# Nanobody design against a bacterial SWIM zinc finger family protein

Target, the SWIM zinc finger family protein: MPAFTPEQIASLAPDAASLKAANGLTNPGKWPLLHASEQALWGHCQGSGKTPYQTAVELHEPAFKCTCPSRKFPCKHGLALLLLHAQRSELFTPAEAPD

Starting nanobody (numbered sequentially, like the target): QVQLVESGGGLVQAGGSLRLSCAASGATSSLLAMTWFRQAPGKEREFVAAVYWSDGSTTYLPSVKGRFTISRDNAKNTVYLQMSSLKPEDTAVYYCGGWADVPSWSGGYALYWGQGTQVTVSS

Predicted complex (target, then binder):
């Protein structure tokens, strides 16, 4: 399983505020769905609206995708997925990427 | 794919200035942002500066803000990092990065980077 260290994940953040926000999203209670495979992480992150943001990270590149309106690369949700997996990989249910 | 080539590194005395260049080629229409990272010996790579295509906004590592300026050439896919008031702690290999759409994954984006250019600041 490819793994990123917290330092490697921090190096991807576009600014300190994004990293801080991502660290605030590592509460498992904010993630009704977390999945992992050999190649990818994905999950749903509860925001302020009814529909959670759908977030995915392809671990090779890495590559990121998220339904949130952020214009930052990567968004805080993608960073949070990486951080949460580094901290609590046991919370991710094994599954192949949906698409 | 996007290809990135850095240039402009070298040896400079503390207090001096350098301008780094990063030329992008290939699938440059997929670019979303260009960034500079640096890596000092024995340390992890760290973000330095970015410029975003969507609105032209910039972000900087706090320790370089006011000393470094990222800019892009309006007519080319080239980005510059103007470094001023250089300090020995700015010594590192500087990497140009590009965030770009991934063709095989609709809505997905990835970071591409070049080979790096060495900057050495002597006291």

All structures and reported effects were computed, and none was measured.

Round 1. Computed for phenylalanine in place of the nanobody's Trp99, tryptophan in place of Gly108 and leucine in place of Tyr109: far weaker binding. In the starting design, these CDR3 tryptophan and tyrosine rings both lay against target Phe64, Phe73 and Pro74 and hydrogen-bonded to the target backbone. The variant could not be placed reliably. Shrinking both rings while adding bulk beside them may have spoiled the fit, and the starting design remained the baseline.

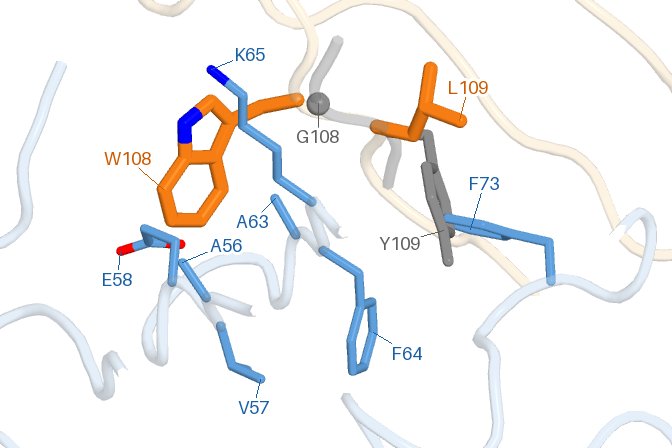
Leucine at 109 and tryptophan at 108 near target Phe64, Lys65 and Phe73, with old side chains gray, new ones orange and target residues blue. Dashes in these pictures mark polar contacts in a single prediction; only those that persist from model to model count as bonds in the text.

Round 2. With asparagine in place of Tyr52, glycine in place of Ser54 and proline in place of Ser106, the target was predicted to be held more tightly. In CDR2, position 52 traded contact with target Phe73 for a hydrogen bond to the target Arg71 backbone, and position 54 lost its faint contact. Pro106 kept the backbone bond to target Lys65 and may have stiffened CDR3. Although the nanobody's Thr59 lost its bond to target Pro14, all three substitutions entered the baseline.

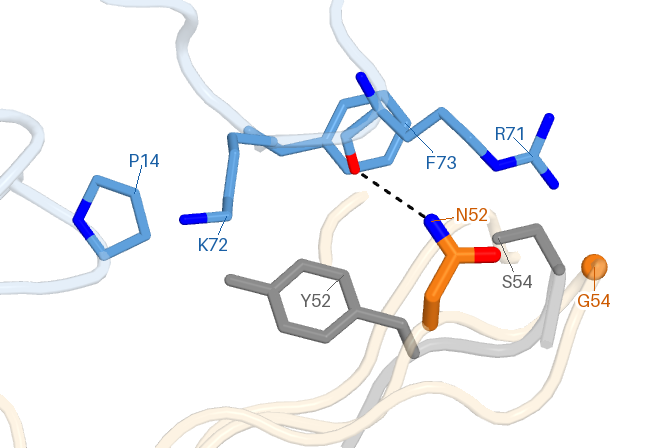
Asparagine at 52 and glycine at 54 near target Arg71, Lys72 and Phe73.

Round 3. The variant with methionine in place of Asp55, serine in place of Thr59, isoleucine in place of Val102 and arginine in place of Ala110 was annotated as affinity-enhancing in the prediction. Arg110 added a salt bridge to target Glu61, while Met55 exchanged a salt bridge with target Arg71 for packing against it. Ser59 restored the bond to the target Pro14 backbone and met target Asp15, and Ile102 stayed peripheral. All four were carried forward, their separate contributions unknown.

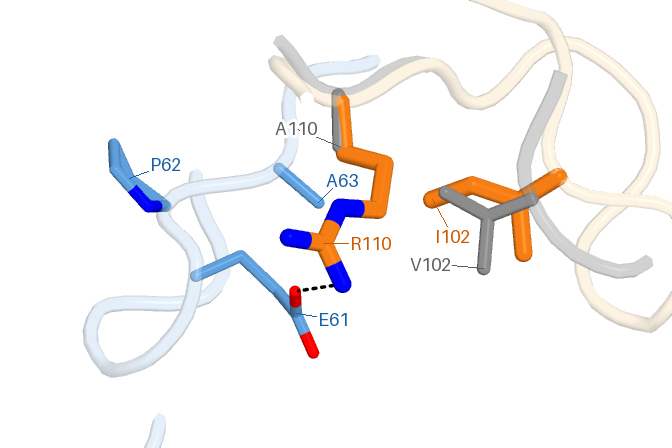
Arginine at 110 and isoleucine at 102 beside target Glu61, Pro62 and Ala63.

Round 4. Here tyrosine in place of Leu32 and alanine in place of Arg110 kept predicted binding about steady. Tyr32, in CDR1, rested against target Phe73 as leucine had. Ala110 still touched target Glu61 and Ala63 but could form no salt bridge, suggesting that the charge pair was dispensable or that tyrosine compensated. The baseline was unchanged.

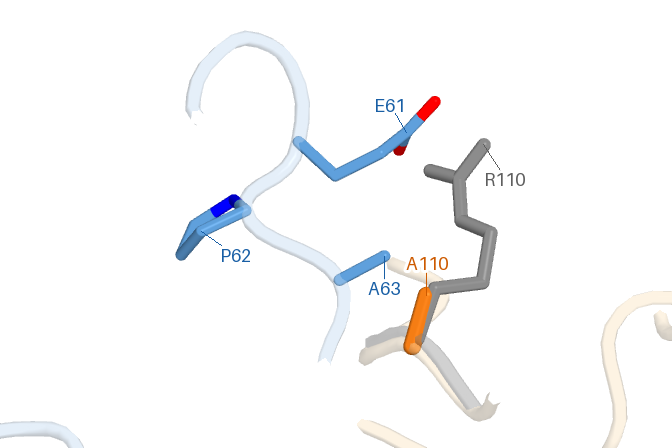
Alanine at 110 beside target Glu61, Pro62 and Ala63.

Round 5. Computed for isoleucine in place of Ala33, arginine in place of Asn52, alanine in place of Pro106 and serine in place of Gly108: much weaker binding. Each new residue made contact, Ile33 with target Phe73, Arg52 with target Arg71, and Ala106 and Ser108 with target Lys65. However, the nanobody's Met55 left target Arg71 and its Ser59 lost the bond to target Pro14. A long, positive side chain beside a target arginine may have displaced CDR2. The set was dropped.

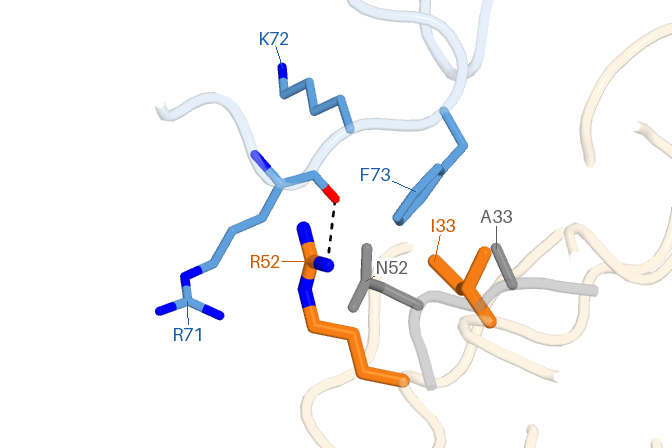
Arginine at 52 and isoleucine at 33 near target Arg71, Lys72 and Phe73.

Round 6. With proline in place of Asp101 and phenylalanine in place of Tyr109, a tighter hold on the target was expected. Phe109 kept the main-chain bond to target Phe64 and the contacts with target Phe64, Phe73 and Pro74, giving up the hydrogen bond to the target Cys75 backbone. Position 101 had no consistent contact either way, while the nanobody's framework Phe47 gained one with target Ser11. A stiffer loop or a less polar ring could explain the gain. Both substitutions joined the baseline.

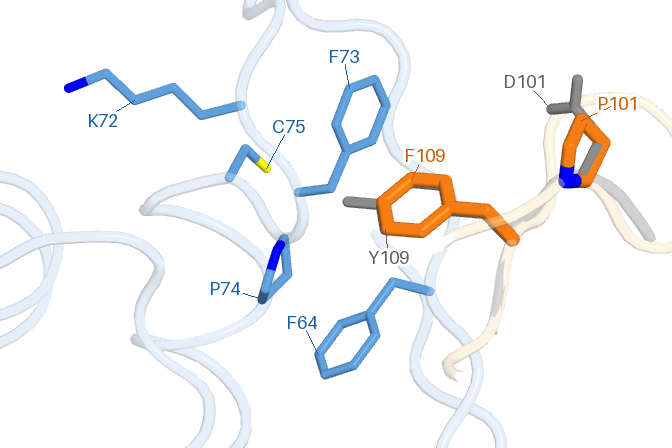
Phenylalanine at 109 and proline at 101, with target Phe64, Phe73, Pro74 and Cys75.

Round 7. The variant with leucine in place of Ile102, aspartate in place of Phe109 and tyrosine in place of Leu111 was predicted to be strongly affinity-lowering. Asp109 kept the main-chain bond and touched target Phe73, but no longer covered target Phe64 or Pro74. The nanobody shifted, with Leu102 meeting target Glu61, Arg110 leaving target Ala63 and Tyr111 staying marginal. A charge on this hydrophobic patch was the likeliest cause, and the baseline stood.

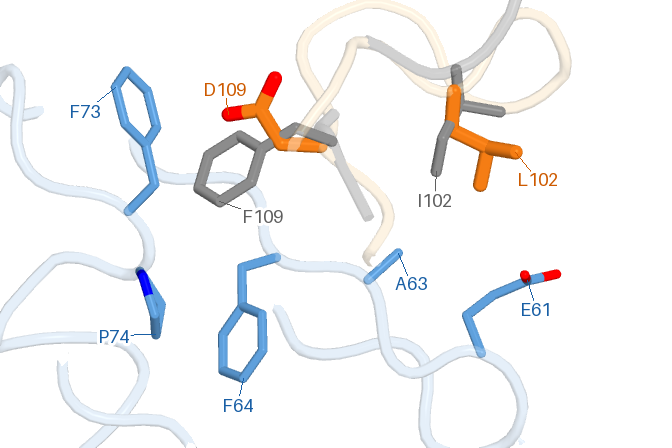
Aspartate at 109 and leucine at 102 near target Glu61, Phe64, Phe73 and Pro74.

Round 8. Here tyrosine in place of Asn52, tyrosine in place of Phe109 and alanine in place of Arg110 sharply lowered predicted binding. Tyr52 lay against target Pro14 and Lys72, without the bond to target Arg71. Tyr109 regained the bond to target Cys75, but Ala110 made no contact with target Glu61. As alanine had been tolerated in round 4, the tyrosines or the combination seemed more likely responsible. None of these reversions was kept.

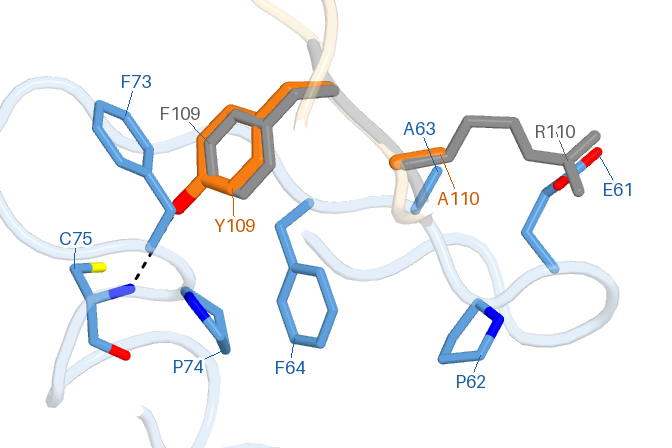
Tyrosine at 109 and alanine at 110 near target Glu61, Ala63, Phe64 and Cys75.

Round 9. Computed for glycine in place of Leu32, glutamate in place of Trp99 and leucine in place of Gly107: far weaker binding. No dependable complex emerged. Leu32 and Trp99 had both covered target Phe73, so removing one side chain and charging the other probably dismantled that hydrophobic contact. The baseline was retained.

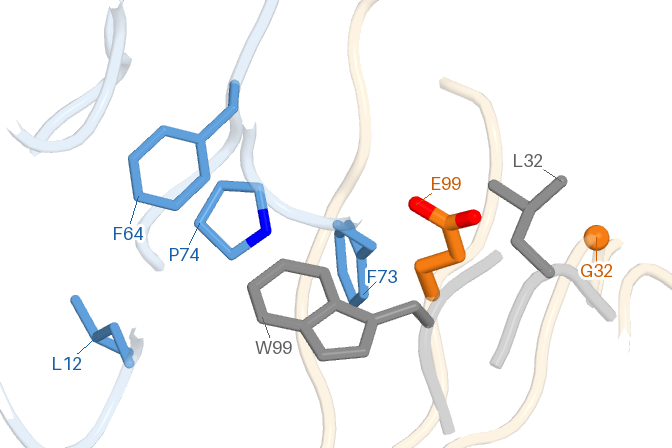
Glutamate at 99 and glycine at 32 near target Leu12, Phe64, Phe73 and Pro74.

Round 10. With valine in place of Leu32, leucine in place of Ser59, tyrosine in place of Gly107 and tryptophan in place of Leu111, the target was predicted to be held far more weakly. The binding position was uncertain. Leucine lacks the hydroxyl with which Ser59 probably bonded to target Pro14, and large rings may not have fitted where Gly107 and Leu111 only grazed the target. The variant was set aside.

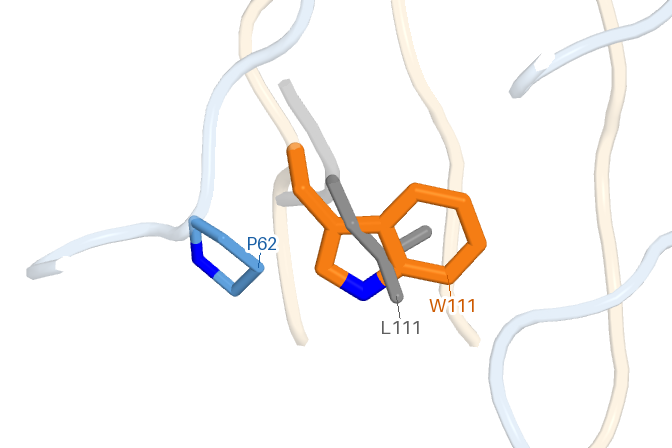
Tryptophan at 111 near target Pro62, overlaid on the baseline pose.

Round 11. The variant with valine in place of Leu32, valine in place of Ala50, phenylalanine in place of Trp105 and tyrosine in place of Phe109 was modelled as strongly affinity-lowering. It had no well-defined placement. Trp105 had spanned target Ala56, Glu58, Ala63, Phe64 and Lys65, a strand surface that a smaller ring might cover poorly, though the other substitutions could also have mattered. The baseline stayed.

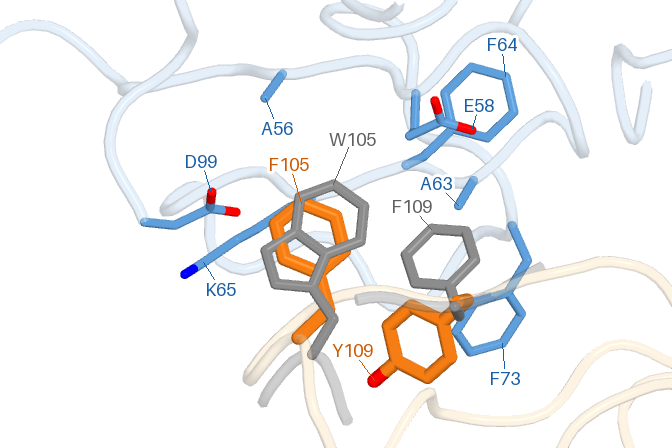
Tyrosine at 109 and phenylalanine at 105 near target Ala56, Glu58, Phe64 and Lys65.

Round 12. Here glutamine in place of Ser59, alanine in place of Gly108 and tyrosine in place of Phe109 greatly lowered predicted binding. Gln59 touched target Asp15 but lost the bond to target Pro14, while Tyr109 bonded to target Cys75 again. Ala108 itself made little contact, yet the nanobody's Trp105 came away from target Ala56 and Phe64, hinting that the loop's shape depended on glycine. Nothing was carried forward.

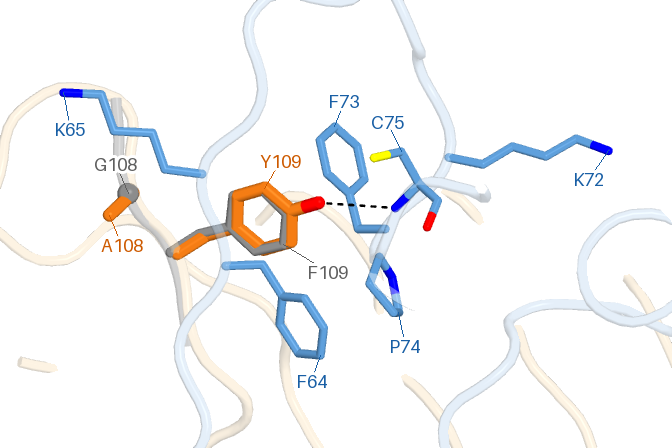
Tyrosine at 109 and alanine at 108 near target Phe64, Lys65, Phe73 and Cys75.

Round 13. Computed for glycine in place of Asn52, aspartate in place of Ile102 and serine in place of Leu111: much weaker binding, with no trustworthy pose. Glycine removed the side chain that had probably bonded to target Arg71. Ile102 and Leu111 had only brushed target Ala63 and Pro62, so their contacts explained little, though aspartate may have been repelled by nearby target Glu61. The baseline held.

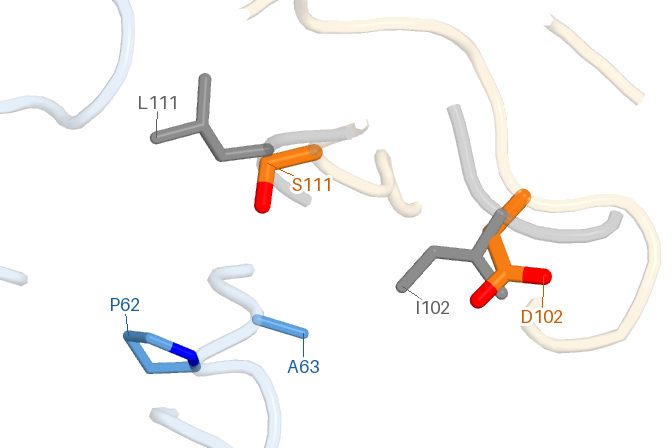
Serine at 111 and aspartate at 102 near target Pro62 and Ala63, overlaid on the baseline pose.

Round 14. With asparagine in place of Leu32, threonine in place of Gly107, isoleucine in place of Gly108 and lysine in place of Arg110, a far weaker hold was expected. The model found no reliable arrangement. Lysine preserved the positive charge, so likelier causes were a polar residue facing target Phe73 and branched side chains replacing the glycines beside target Phe64 and Lys65. The set was discarded.

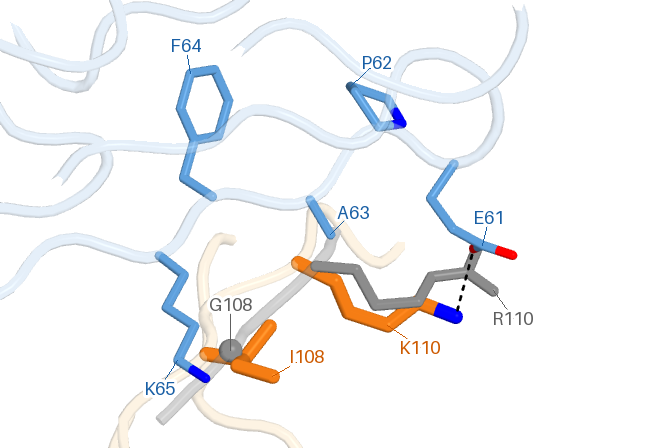
Lysine at 110 and isoleucine at 108 near target Glu61, Ala63, Phe64 and Lys65.

Round 15. The variant with tyrosine in place of Phe109 and serine in place of Arg110 was predicted to be affinity-lowering. Tyr109 bonded to target Cys75, and Ser110 replaced the salt bridge with hydrogen bonds to target Glu61 and the target Pro62 backbone. The added hydrogen bonds brought no net benefit, perhaps because polar groups must shed water to form them. The baseline kept Phe109 and Arg110.

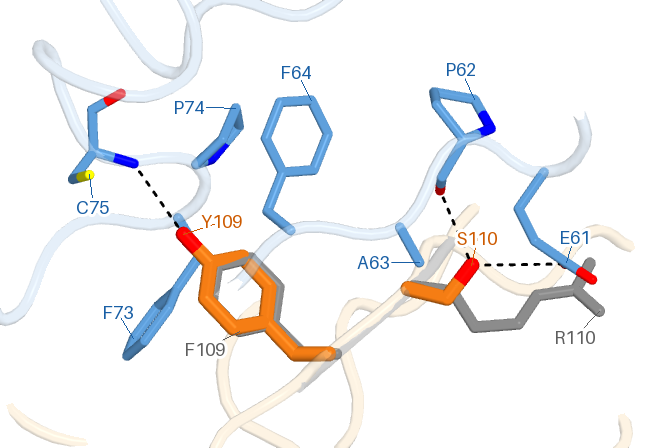
Tyrosine at 109 and serine at 110 near target Glu61, Pro62, Phe64 and Cys75.

Round 16. Here aspartate in place of Met55, leucine in place of Trp99 and asparagine in place of Arg110 steeply lowered predicted binding. The complex could not be modelled with confidence. Earlier designs had docked with Asp55 and without Arg110, which pointed to leucine being too small to cover target Phe64, Phe73 and Pro74 as tryptophan had. The baseline was left as it was.

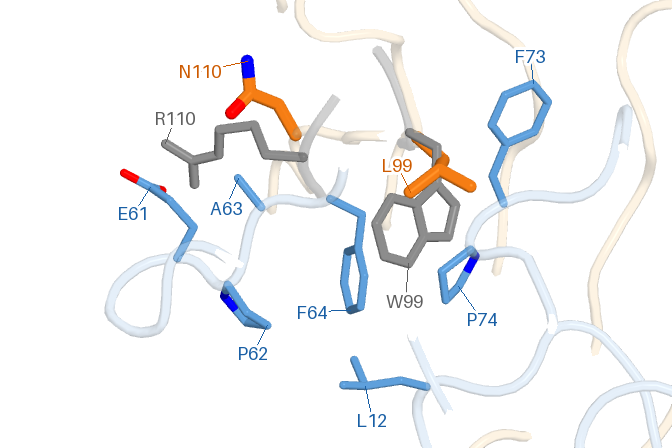
Leucine at 99 and asparagine at 110 near target Glu61, Phe64, Phe73 and Pro74, overlaid on the baseline pose.

Round 17. Computed for histidine in place of Asn52 and isoleucine in place of Phe109: far weaker binding. His52 leaned against target Arg71 and Phe73 but made no backbone hydrogen bond. Ile109 kept its main-chain bond and its contacts with target Phe64 and Phe73, yet fell short of target Pro74. Either loss could have mattered, and neither substitution was adopted.

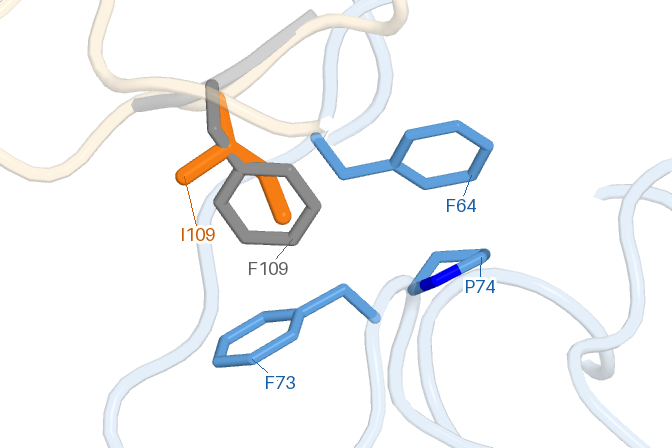
Isoleucine at 109 beside target Phe64, Phe73 and Pro74.

The best design was the round 6 baseline, combining the substitutions of rounds 2, 3 and 6. It had a confidently modelled interface and far stronger predicted binding than the start.

Final nanobody: QVQLVESGGGLVQAGGSLRLSCAASGATSSLLAMTWFRQAPGKEREFVAAVNWGMGSTSYLPSVKGRFTISRDNAKNTVYLQMSSLKPEDTAVYYCGGWAPIPSWPGGFRLYWGQGTQVTVSS

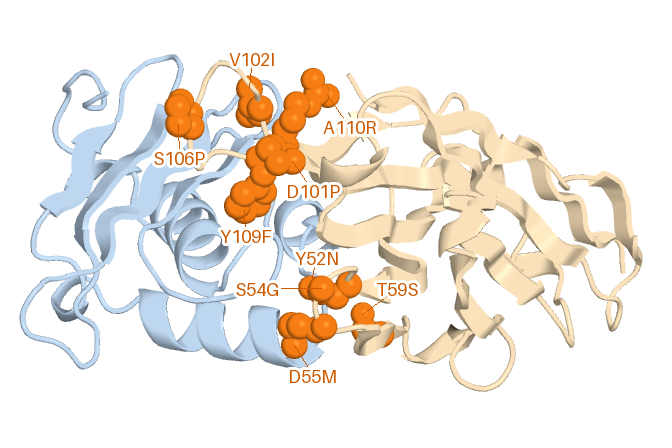
The whole final complex, with the target pale blue, the nanobody pale orange and side chains that differ from the start as orange spheres.

Because substitutions always came in groups, the preferences at single positions remain inferences. The predictions favored large aromatic rings over the target's Phe64, Phe73 and Pro74, supplied by the nanobody's Trp99 and Phe109, with leucine or tyrosine at 32 also meeting target Phe73. Along the target strands they favored the broad ring of Trp105 and backbone bonds from Pro106 and Phe109. In CDR2 they favored short polar side chains, Asn52 and Ser59, for the backbone of target Arg71 and Pro14, with Met55 alongside target Arg71. Arg110 suited target Glu61, though its salt bridge did not appear essential.

The predictions disfavored variants with charged or smaller residues at nanobody positions 99 and 109, a smaller ring at 105, bulkier residues at 52 or 59, or any side chain at Gly107 or Gly108. Extra hydrogen bonds did not reliably improve predicted binding, and the favored designs consistently kept the target's hydrophobic patch covered.